# Mutating a nanobody against a RelE/ParE family toxin

The target was a type II toxin-antitoxin system RelE/ParE family toxin from Longimicrobium sp.

Target sequence: MAHRLIWSTRATADLQRIAQYIKRDSAATAEIVLTKVTGLVRRLQRFPLSGRIVPEWEQVAYREIIVYDYRIIYKVGLDTASIITIMHARRRFPKRPPRVRFPS

Starting nanobody, numbered sequentially along its chain: QVKLEESGGGSVQAGGSLRLSCAASGHNFVSIRNGWFRQVPGKEREGVARINTFDGSTWYADSVRDRFTISQDNAKNTVYLQMNSLKLEDTAIYYCTLYYLSLGDDPRFETVWGQGTQVTVSS

Co-folded model of the target and the binder:
Amino acid sequence: MAHRLIWSTRATADLQRIAQYIKRDSAATAEIVLTKVTGLVRRLQRFPLSGRIVPEWEQVAYREIIVYDYRIIYKVGLDTASIITIMHARRRFPKRPPRVRFPS
Amino acid sequence: QVKLEESGGGSVQAGGSLRLSCAASGHNFVSIRNGWFRQVPGKEREGVARINTFDGSTWYADSVRDRFTISQDNAKNTVYLQMNSLKLEDTAIYYCTLYYLSLGDDPRFETVWGQGTQVTVSS
């Protein structure tokens, strides 16, 4: 049974900002980065537990996968993988999972 | 899913100006490129202008260069085409397009088109 992907509005905005930032570098185009990120996230439908448990938080439902220098933070539910936020790996990690909204 | 709503078309005399607007609505998407195409009756559709959402870089067909300007308001998910010094040859149906990444359960790149807006230039 495949988990359903759900994207928070914060994760959508984070992805937009990341694509804009990467466009300034010579290493990759924004579309290449978006393709890589979404390809890795799509695998969570079949392998929702493949990411590492976020070590900074108590809730074991929060996991992460790494792409380039970014952490893709997601929450595993019963039949969902919810993409919470995407943040730079070197940034100070928040003490608590951020509260996010999902589109209705 | 993502829908485009065009406005601003109409009739104008040669030498005049019109401003077309195209607003994108929907959830869980990342805009990549907005553009305008036009179709003159009896001819094939042609590209007019496009803008890259990420860096604002633009492209214009030679026939409209220096007369048309594409711009964007990313806060409103809206792109504009300012059409100045209009000629009879600019008469066409103008279509807004958006190339975007659709997120959600099946993330993928998509193109959506507006329904078109008529621009008529008379002498």

All structures and binding effects here were computed rather than measured, and they may be mistaken.

(1) The first mutant put lysine in place of Gly104 and serine in place of Phe109, both in the nanobody's CDR3 loop. The glycine backbone had hydrogen-bonded to target Trp7, and the phenylalanine had rested against target Leu34 and Thr35. Predicted binding went down sharply, leaving the starting design as the incumbent. No reliable bound structure emerged, so contacts could not explain the loss.

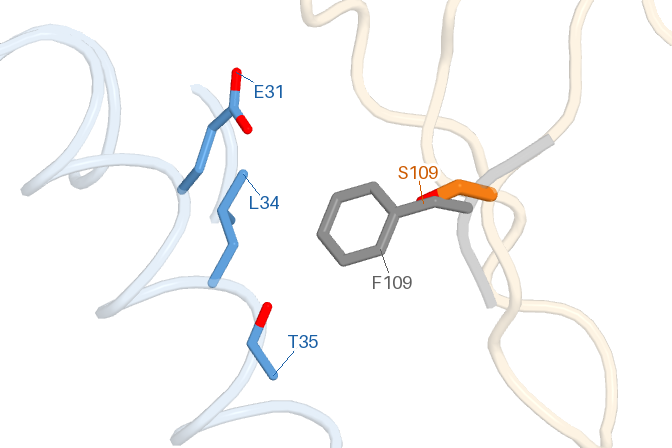
Serine in place of Phe109 near target Glu31, Leu34 and Thr35, with the old side chain gray, the new one orange and target residues blue. Dashes in these pictures mark polar contacts in a single prediction; some don't hold up in repeat predictions, and the text doesn't count them.

(2) Methionine replaced Asn28 in CDR1, and leucine replaced Phe54 in CDR2. The asparagine had hydrogen-bonded to the target's Trp7 backbone and touched its Pro103, while the phenylalanine had covered target Ala19, Gln20, Ala30 and Leu34. The pair improved predicted binding, and this mutant became the incumbent. Met28 lay against target Ile6, Trp7 and Pro103, and Leu54 against target Ala19, Gln20 and Lys23. A flexible, nonpolar methionine plausibly suited its greasy patch, though neither mutation was tested alone.

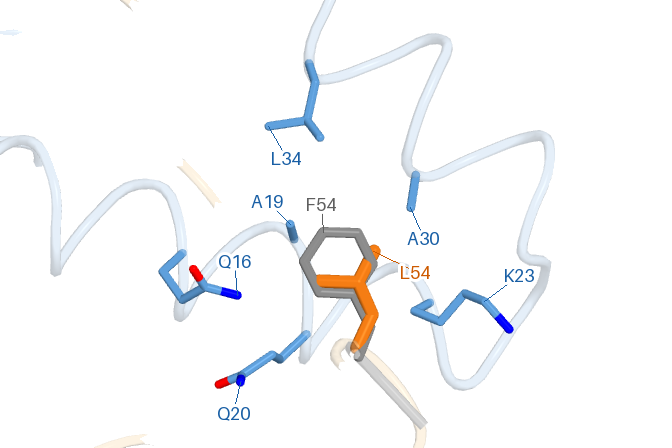
Leucine in place of Phe54, near target Ala19, Gln20, Lys23, Ala30 and Leu34.

(3) Next came glycine in place of Met28, which had touched target Ile6, Trp7 and Pro103, and arginine in place of CDR3's Tyr99, which had grazed target Glu31. With these mutations, modelled binding came out weaker than for the incumbent. Arg99 formed a salt bridge with Glu31, but Gly28 only brushed target Thr12. The new charge pair apparently could not make up for the lost packing.

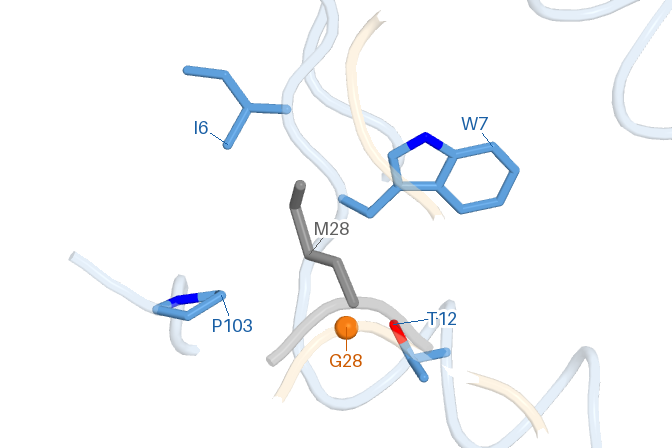
Glycine in place of Met28, with target Ile6, Trp7, Thr12 and Pro103.

(4) In CDR3, arginine replaced Leu101, which had leaned on target Leu34, and asparagine replaced Gly104, which had skimmed target Leu5 and Trp7. Under these mutations, predicted affinity fell steeply. Arg101 touched target Thr35 and hydrogen-bonded to Thr38, Asn104 found no steady partner, and the nanobody's Asp105 lost its hydrogen bond to the target's Leu5 backbone. Either larger side chain may have displaced the loop.

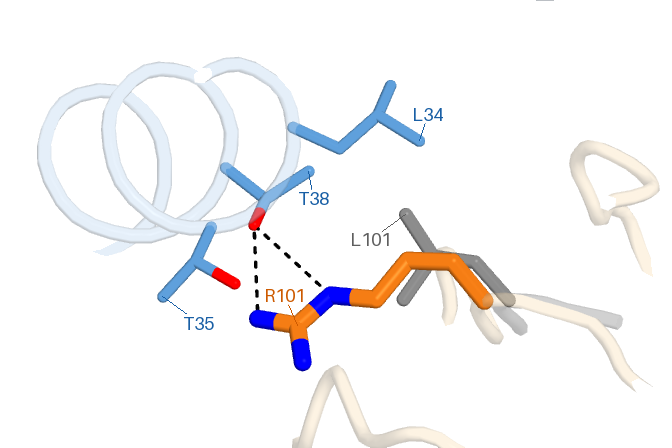
Arginine in place of Leu101, beside target Leu34, Thr35 and Thr38.

(5) This mutant carried arginine in place of Ser102, a CDR3 residue with no stable target contact. Predicted binding went up, and the mutation joined the incumbent. Arg102 made no stable contact either, so the contacts left the gain unexplained.

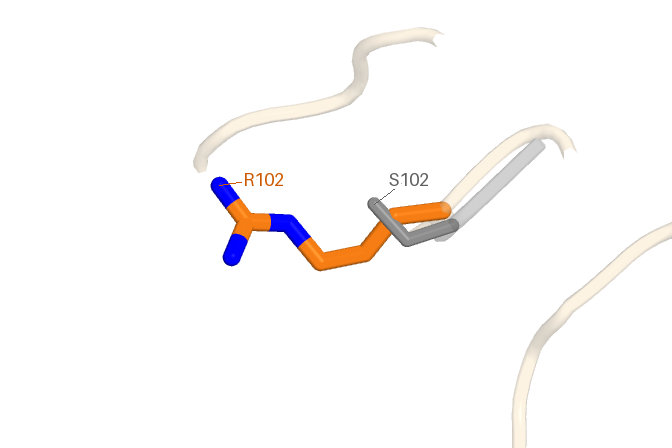
Arginine in place of Ser102, with no target residue close enough to draw.

(6) Isoleucine replaced Leu54, glutamate replaced Asp106, and isoleucine replaced Phe109. On the target, the leucine had touched Ala19, Gln20 and Lys23, the aspartate had formed a salt bridge with Arg42, and the phenylalanine had by now only grazed Glu31 and Thr35. The combination greatly weakened computed binding. Ile54 traded Lys23 for target Ala30, Glu106 lost the salt bridge, and Ile109 had no steady contact. Similar side chains with different shapes seemed to fit less well, but no single cause was isolated.

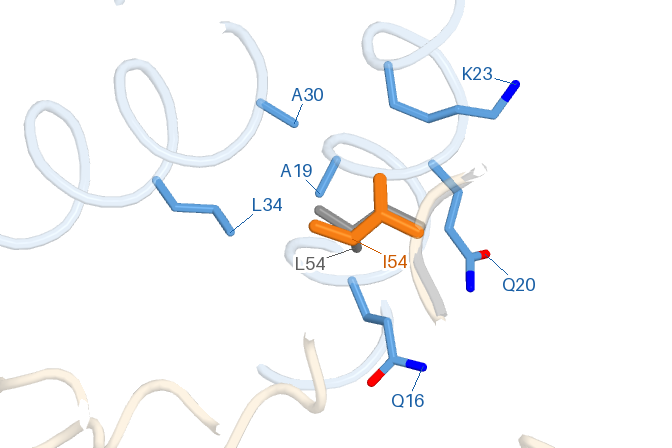
Isoleucine in place of Leu54, near target Ala19, Gln20, Lys23 and Ala30.

(7) Isoleucine went in place of Phe29, a CDR1 residue in faint contact with target Thr12 and Gln16. With this mutation, predicted binding came out far weaker than for the incumbent. Ile29 kept those faint contacts, but nanobody Met28 lost target Ile6, and nanobody Asp105 lost contacts with target Arg4 and Arg42. The ring may have supported the binding loops from within.

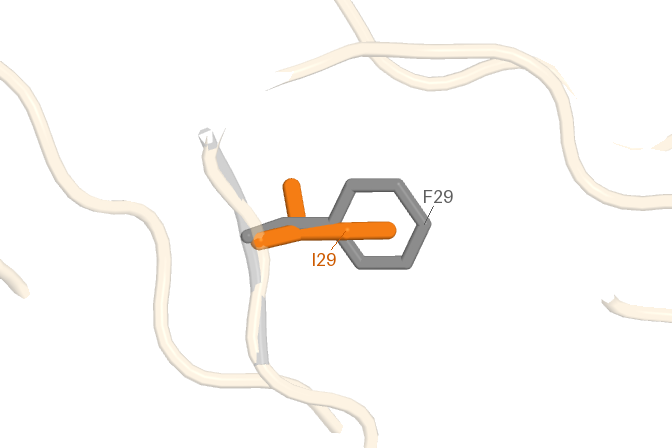
Isoleucine in place of Phe29, with no target residue near enough to be shown.

(8) Serine replaced Asp106, the CDR3 salt-bridge partner of target Arg42. Under this mutation, computed affinity held about steady, and the incumbent stayed. Ser106 scarcely reached Arg42, suggesting that the salt bridge added little, as often happens when water competes for charged groups.

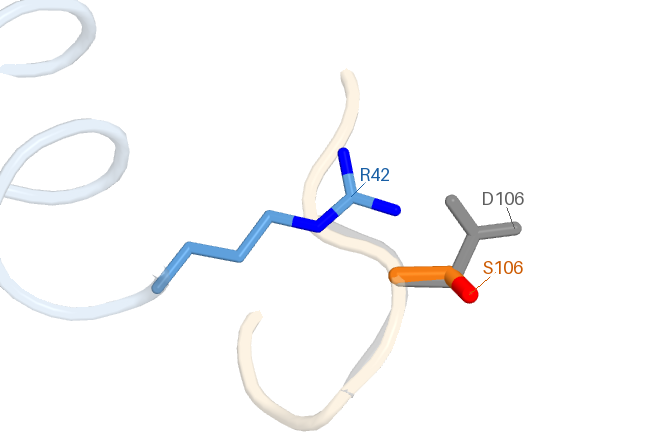
Serine in place of Asp106, beside target Arg42.

(9) CDR3 received alanine in place of Tyr99, tyrosine in place of Leu101 and glycine in place of Pro107. Tyr99 had brushed target Glu31, Leu101 had met target Leu34, and Pro107 had sat against target Thr38 and Arg42. Predicted binding dropped a long way. There was no dependable bound structure to interpret, though exchanging rigid proline for flexible glycine could have loosened the loop.

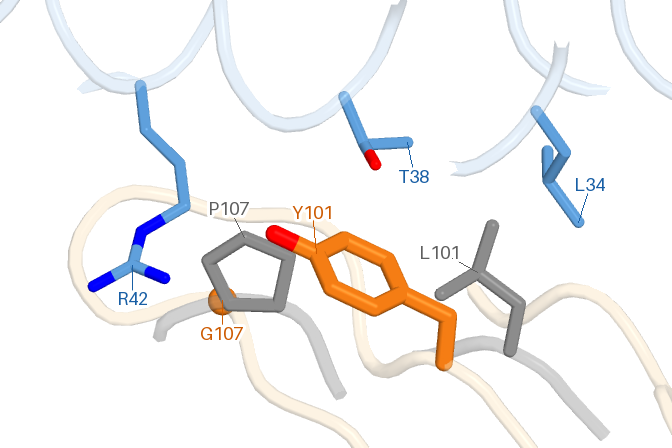
Tyrosine in place of Leu101 and glycine in place of Pro107, with target Leu34, Thr38 and Arg42.

(10) Tyrosine replaced Phe29, asparagine replaced CDR1's Ile32, and glycine replaced Phe109. Each had touched the target lightly: Phe29 at Thr12 and Gln16, Ile32 at Glu31 and Leu34, and Phe109 at Glu31 and Thr35. Together the mutations severely weakened modelled binding. The nanobody could not be placed with confidence, perhaps because these nonpolar residues had helped shape its loops.

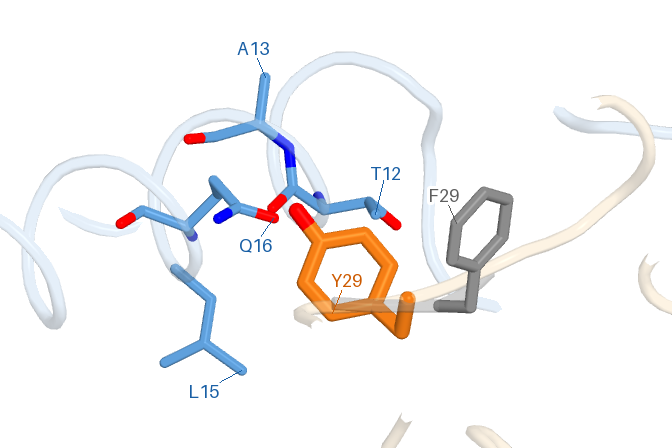
Tyrosine in place of Phe29, laid onto the incumbent's pose near target Thr12, Ala13, Leu15 and Gln16.

(11) Proline went in place of Asp106, which had paired with target Arg42. With proline there, predicted binding came out much weaker than for the incumbent. Pro106 hardly touched Arg42. Its neighbor Asp105 gained a salt bridge to that arginine but lost its backbone hydrogen bond to it, along with its bond to the target's Leu5 backbone. Since serine had been tolerated, the likely problem was proline's constraint on the backbone.

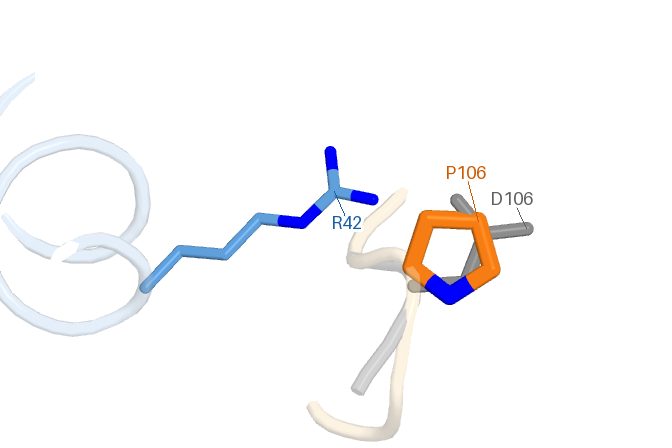
Proline in place of Asp106, beside target Arg42.

(12) Histidine replaced Ser31 in CDR1, serine replaced Asn52 in CDR2, and tyrosine replaced Phe109. The Ser31 backbone had hydrogen-bonded to target Gln16, Asn52 had lacked a steady target partner, and Phe109 had skimmed target Glu31 and Thr35. Under these mutations, predicted affinity went up, and all three entered the incumbent. His31 kept the backbone bond, Ser52 remained unengaged, and Tyr109 hydrogen-bonded to Thr35 and the Glu31 backbone, although nanobody Arg33 lost its salt bridge to Glu31. Tyrosine's hydroxyl offered a plausible explanation, but its contribution was not isolated.

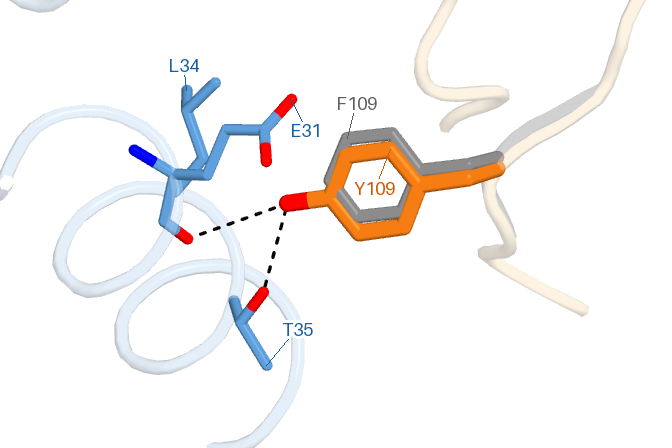
Tyrosine in place of Phe109, with target Glu31, Leu34 and Thr35.

(13) Tyrosines replaced Ile32 and Pro107, and leucine replaced Tyr109. The isoleucine had grazed target Glu31 and Leu34, the proline had rested on target Thr38 and Arg42, and Tyr109 had hydrogen-bonded to target Glu31 and Thr35. Computed binding went down heavily, and no trustworthy bound structure emerged. Crowding by the new rings or loss of the hydroxyl at position 109 could have contributed.

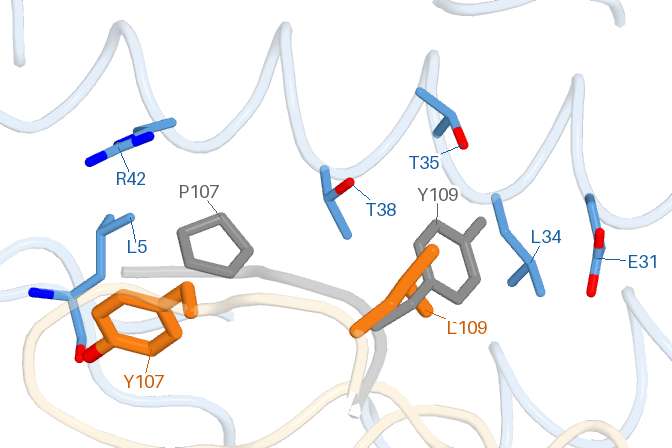
Tyrosine in place of Pro107 and leucine in place of Tyr109, laid onto the incumbent's pose near target Glu31, Thr35, Thr38 and Arg42.

(14) This mutant had tyrosine in place of Met28 and phenylalanine in place of CDR3's Leu103. Both old residues had pressed against target Trp7, with the methionine also meeting target Ile6 and Pro103, and the leucine target Thr12 and Leu15. The pair greatly weakened predicted binding. The bound arrangement was too uncertain to read, but the space around Trp7 may have been too tight for one or both rings.

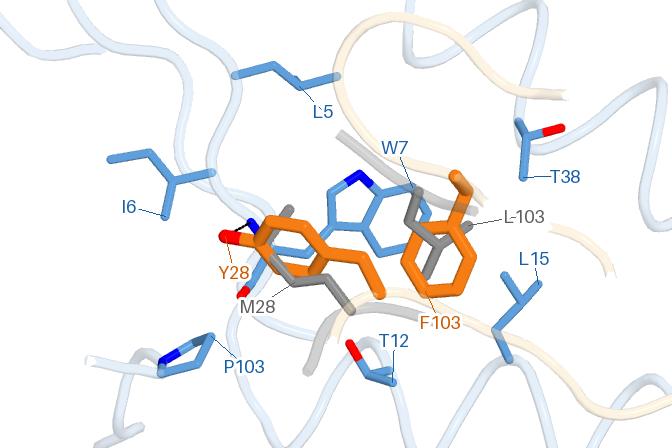
Phenylalanine in place of Leu103 and tyrosine in place of Met28, around target Ile6, Trp7, Thr12, Leu15 and Pro103.

(15) Valine replaced Ile32, which had lightly touched target Glu31 and Leu34. With valine, modelled binding came out weaker than for the incumbent. Val32 settled against Glu31 and nanobody Arg33 regained its salt bridge, but Leu54 and Asp55 lost target Lys23, and Pro107 lost target Thr38. The shorter side chain may have shifted how the nanobody sat.

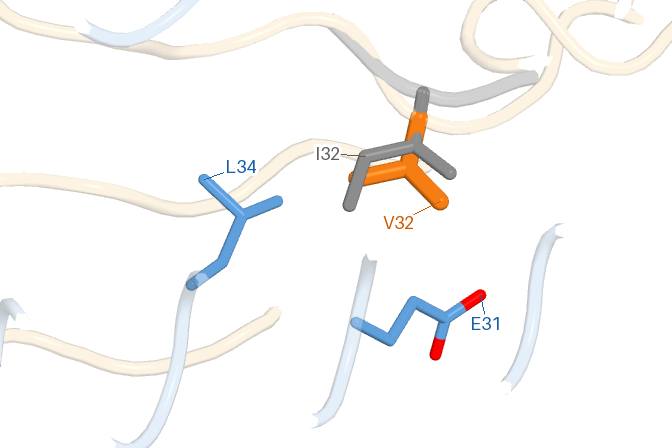
Valine in place of Ile32, beside target Glu31 and Leu34.

(16) Isoleucine replaced Leu103, which had contacted target Trp7, Thr12 and Leu15, and methionine replaced Gly104, which had brushed target Leu5 and Trp7. Under these mutations, predicted affinity fell sharply. Ile103 kept Trp7 and Thr12 but missed Leu15, while Met104 only grazed Trp7. Altered branching, added bulk or both probably spoiled the fit.

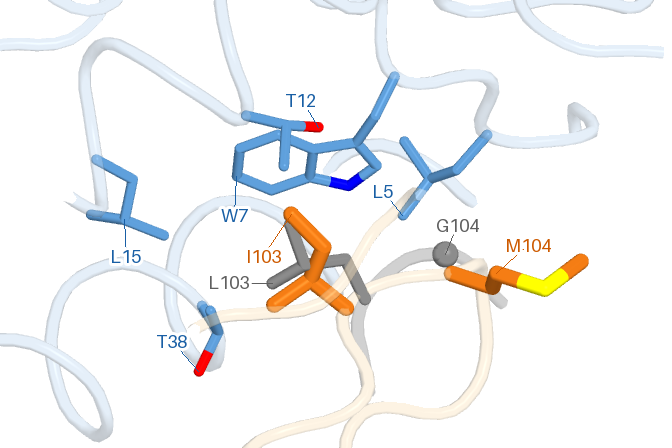
Isoleucine in place of Leu103 and methionine in place of Gly104, with target Leu5, Trp7, Thr12, Leu15 and Thr38.

The best design was mutant 12, predicted to bind far better than the start. It had acquired Met28, His31, Ser52, Leu54, Arg102 and Tyr109.

Final sequence: QVKLEESGGGSVQAGGSLRLSCAASGHMFVHIRNGWFRQVPGKEREGVARISTLDGSTWYADSVRDRFTISQDNAKNTVYLQMNSLKLEDTAIYYCTLYYLRLGDDPRYETVWGQGTQVTVSS

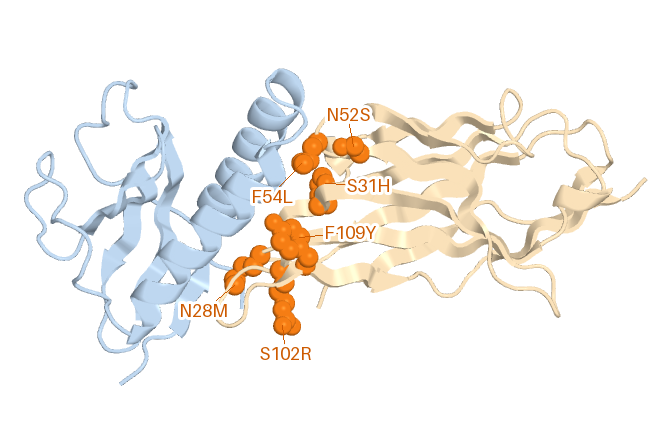
The whole final complex, with the target pale blue, the nanobody pale orange and side chains that differ from the start as orange spheres.

The predictions favored nonpolar, nonaromatic side chains around target Trp7, supplied by nanobody Met28 and Leu103. Along the target's helices, they favored Leu54 against target Ala19, Gln20 and Lys23, Leu101 and Pro107 across target Leu34, Thr38 and Arg42, and a hydrogen-bonding Tyr109 by target Glu31 and Thr35. The nanobody's Asp105 added hydrogen bonds to target Leu5, Arg42 and Gln45. Most of these preferences came from combined mutations, and Asp105 was never varied.

Single mutations favored arginine at nanobody position 102 and keeping Phe29 and Ile32, despite little or no direct target contact. Position 106 tolerated losing its charge to serine, but the predictions argued against proline there. They also suggested leaving Gly104 and Pro107 alone: every mutant that replaced either fared far worse, though each carried other mutations too.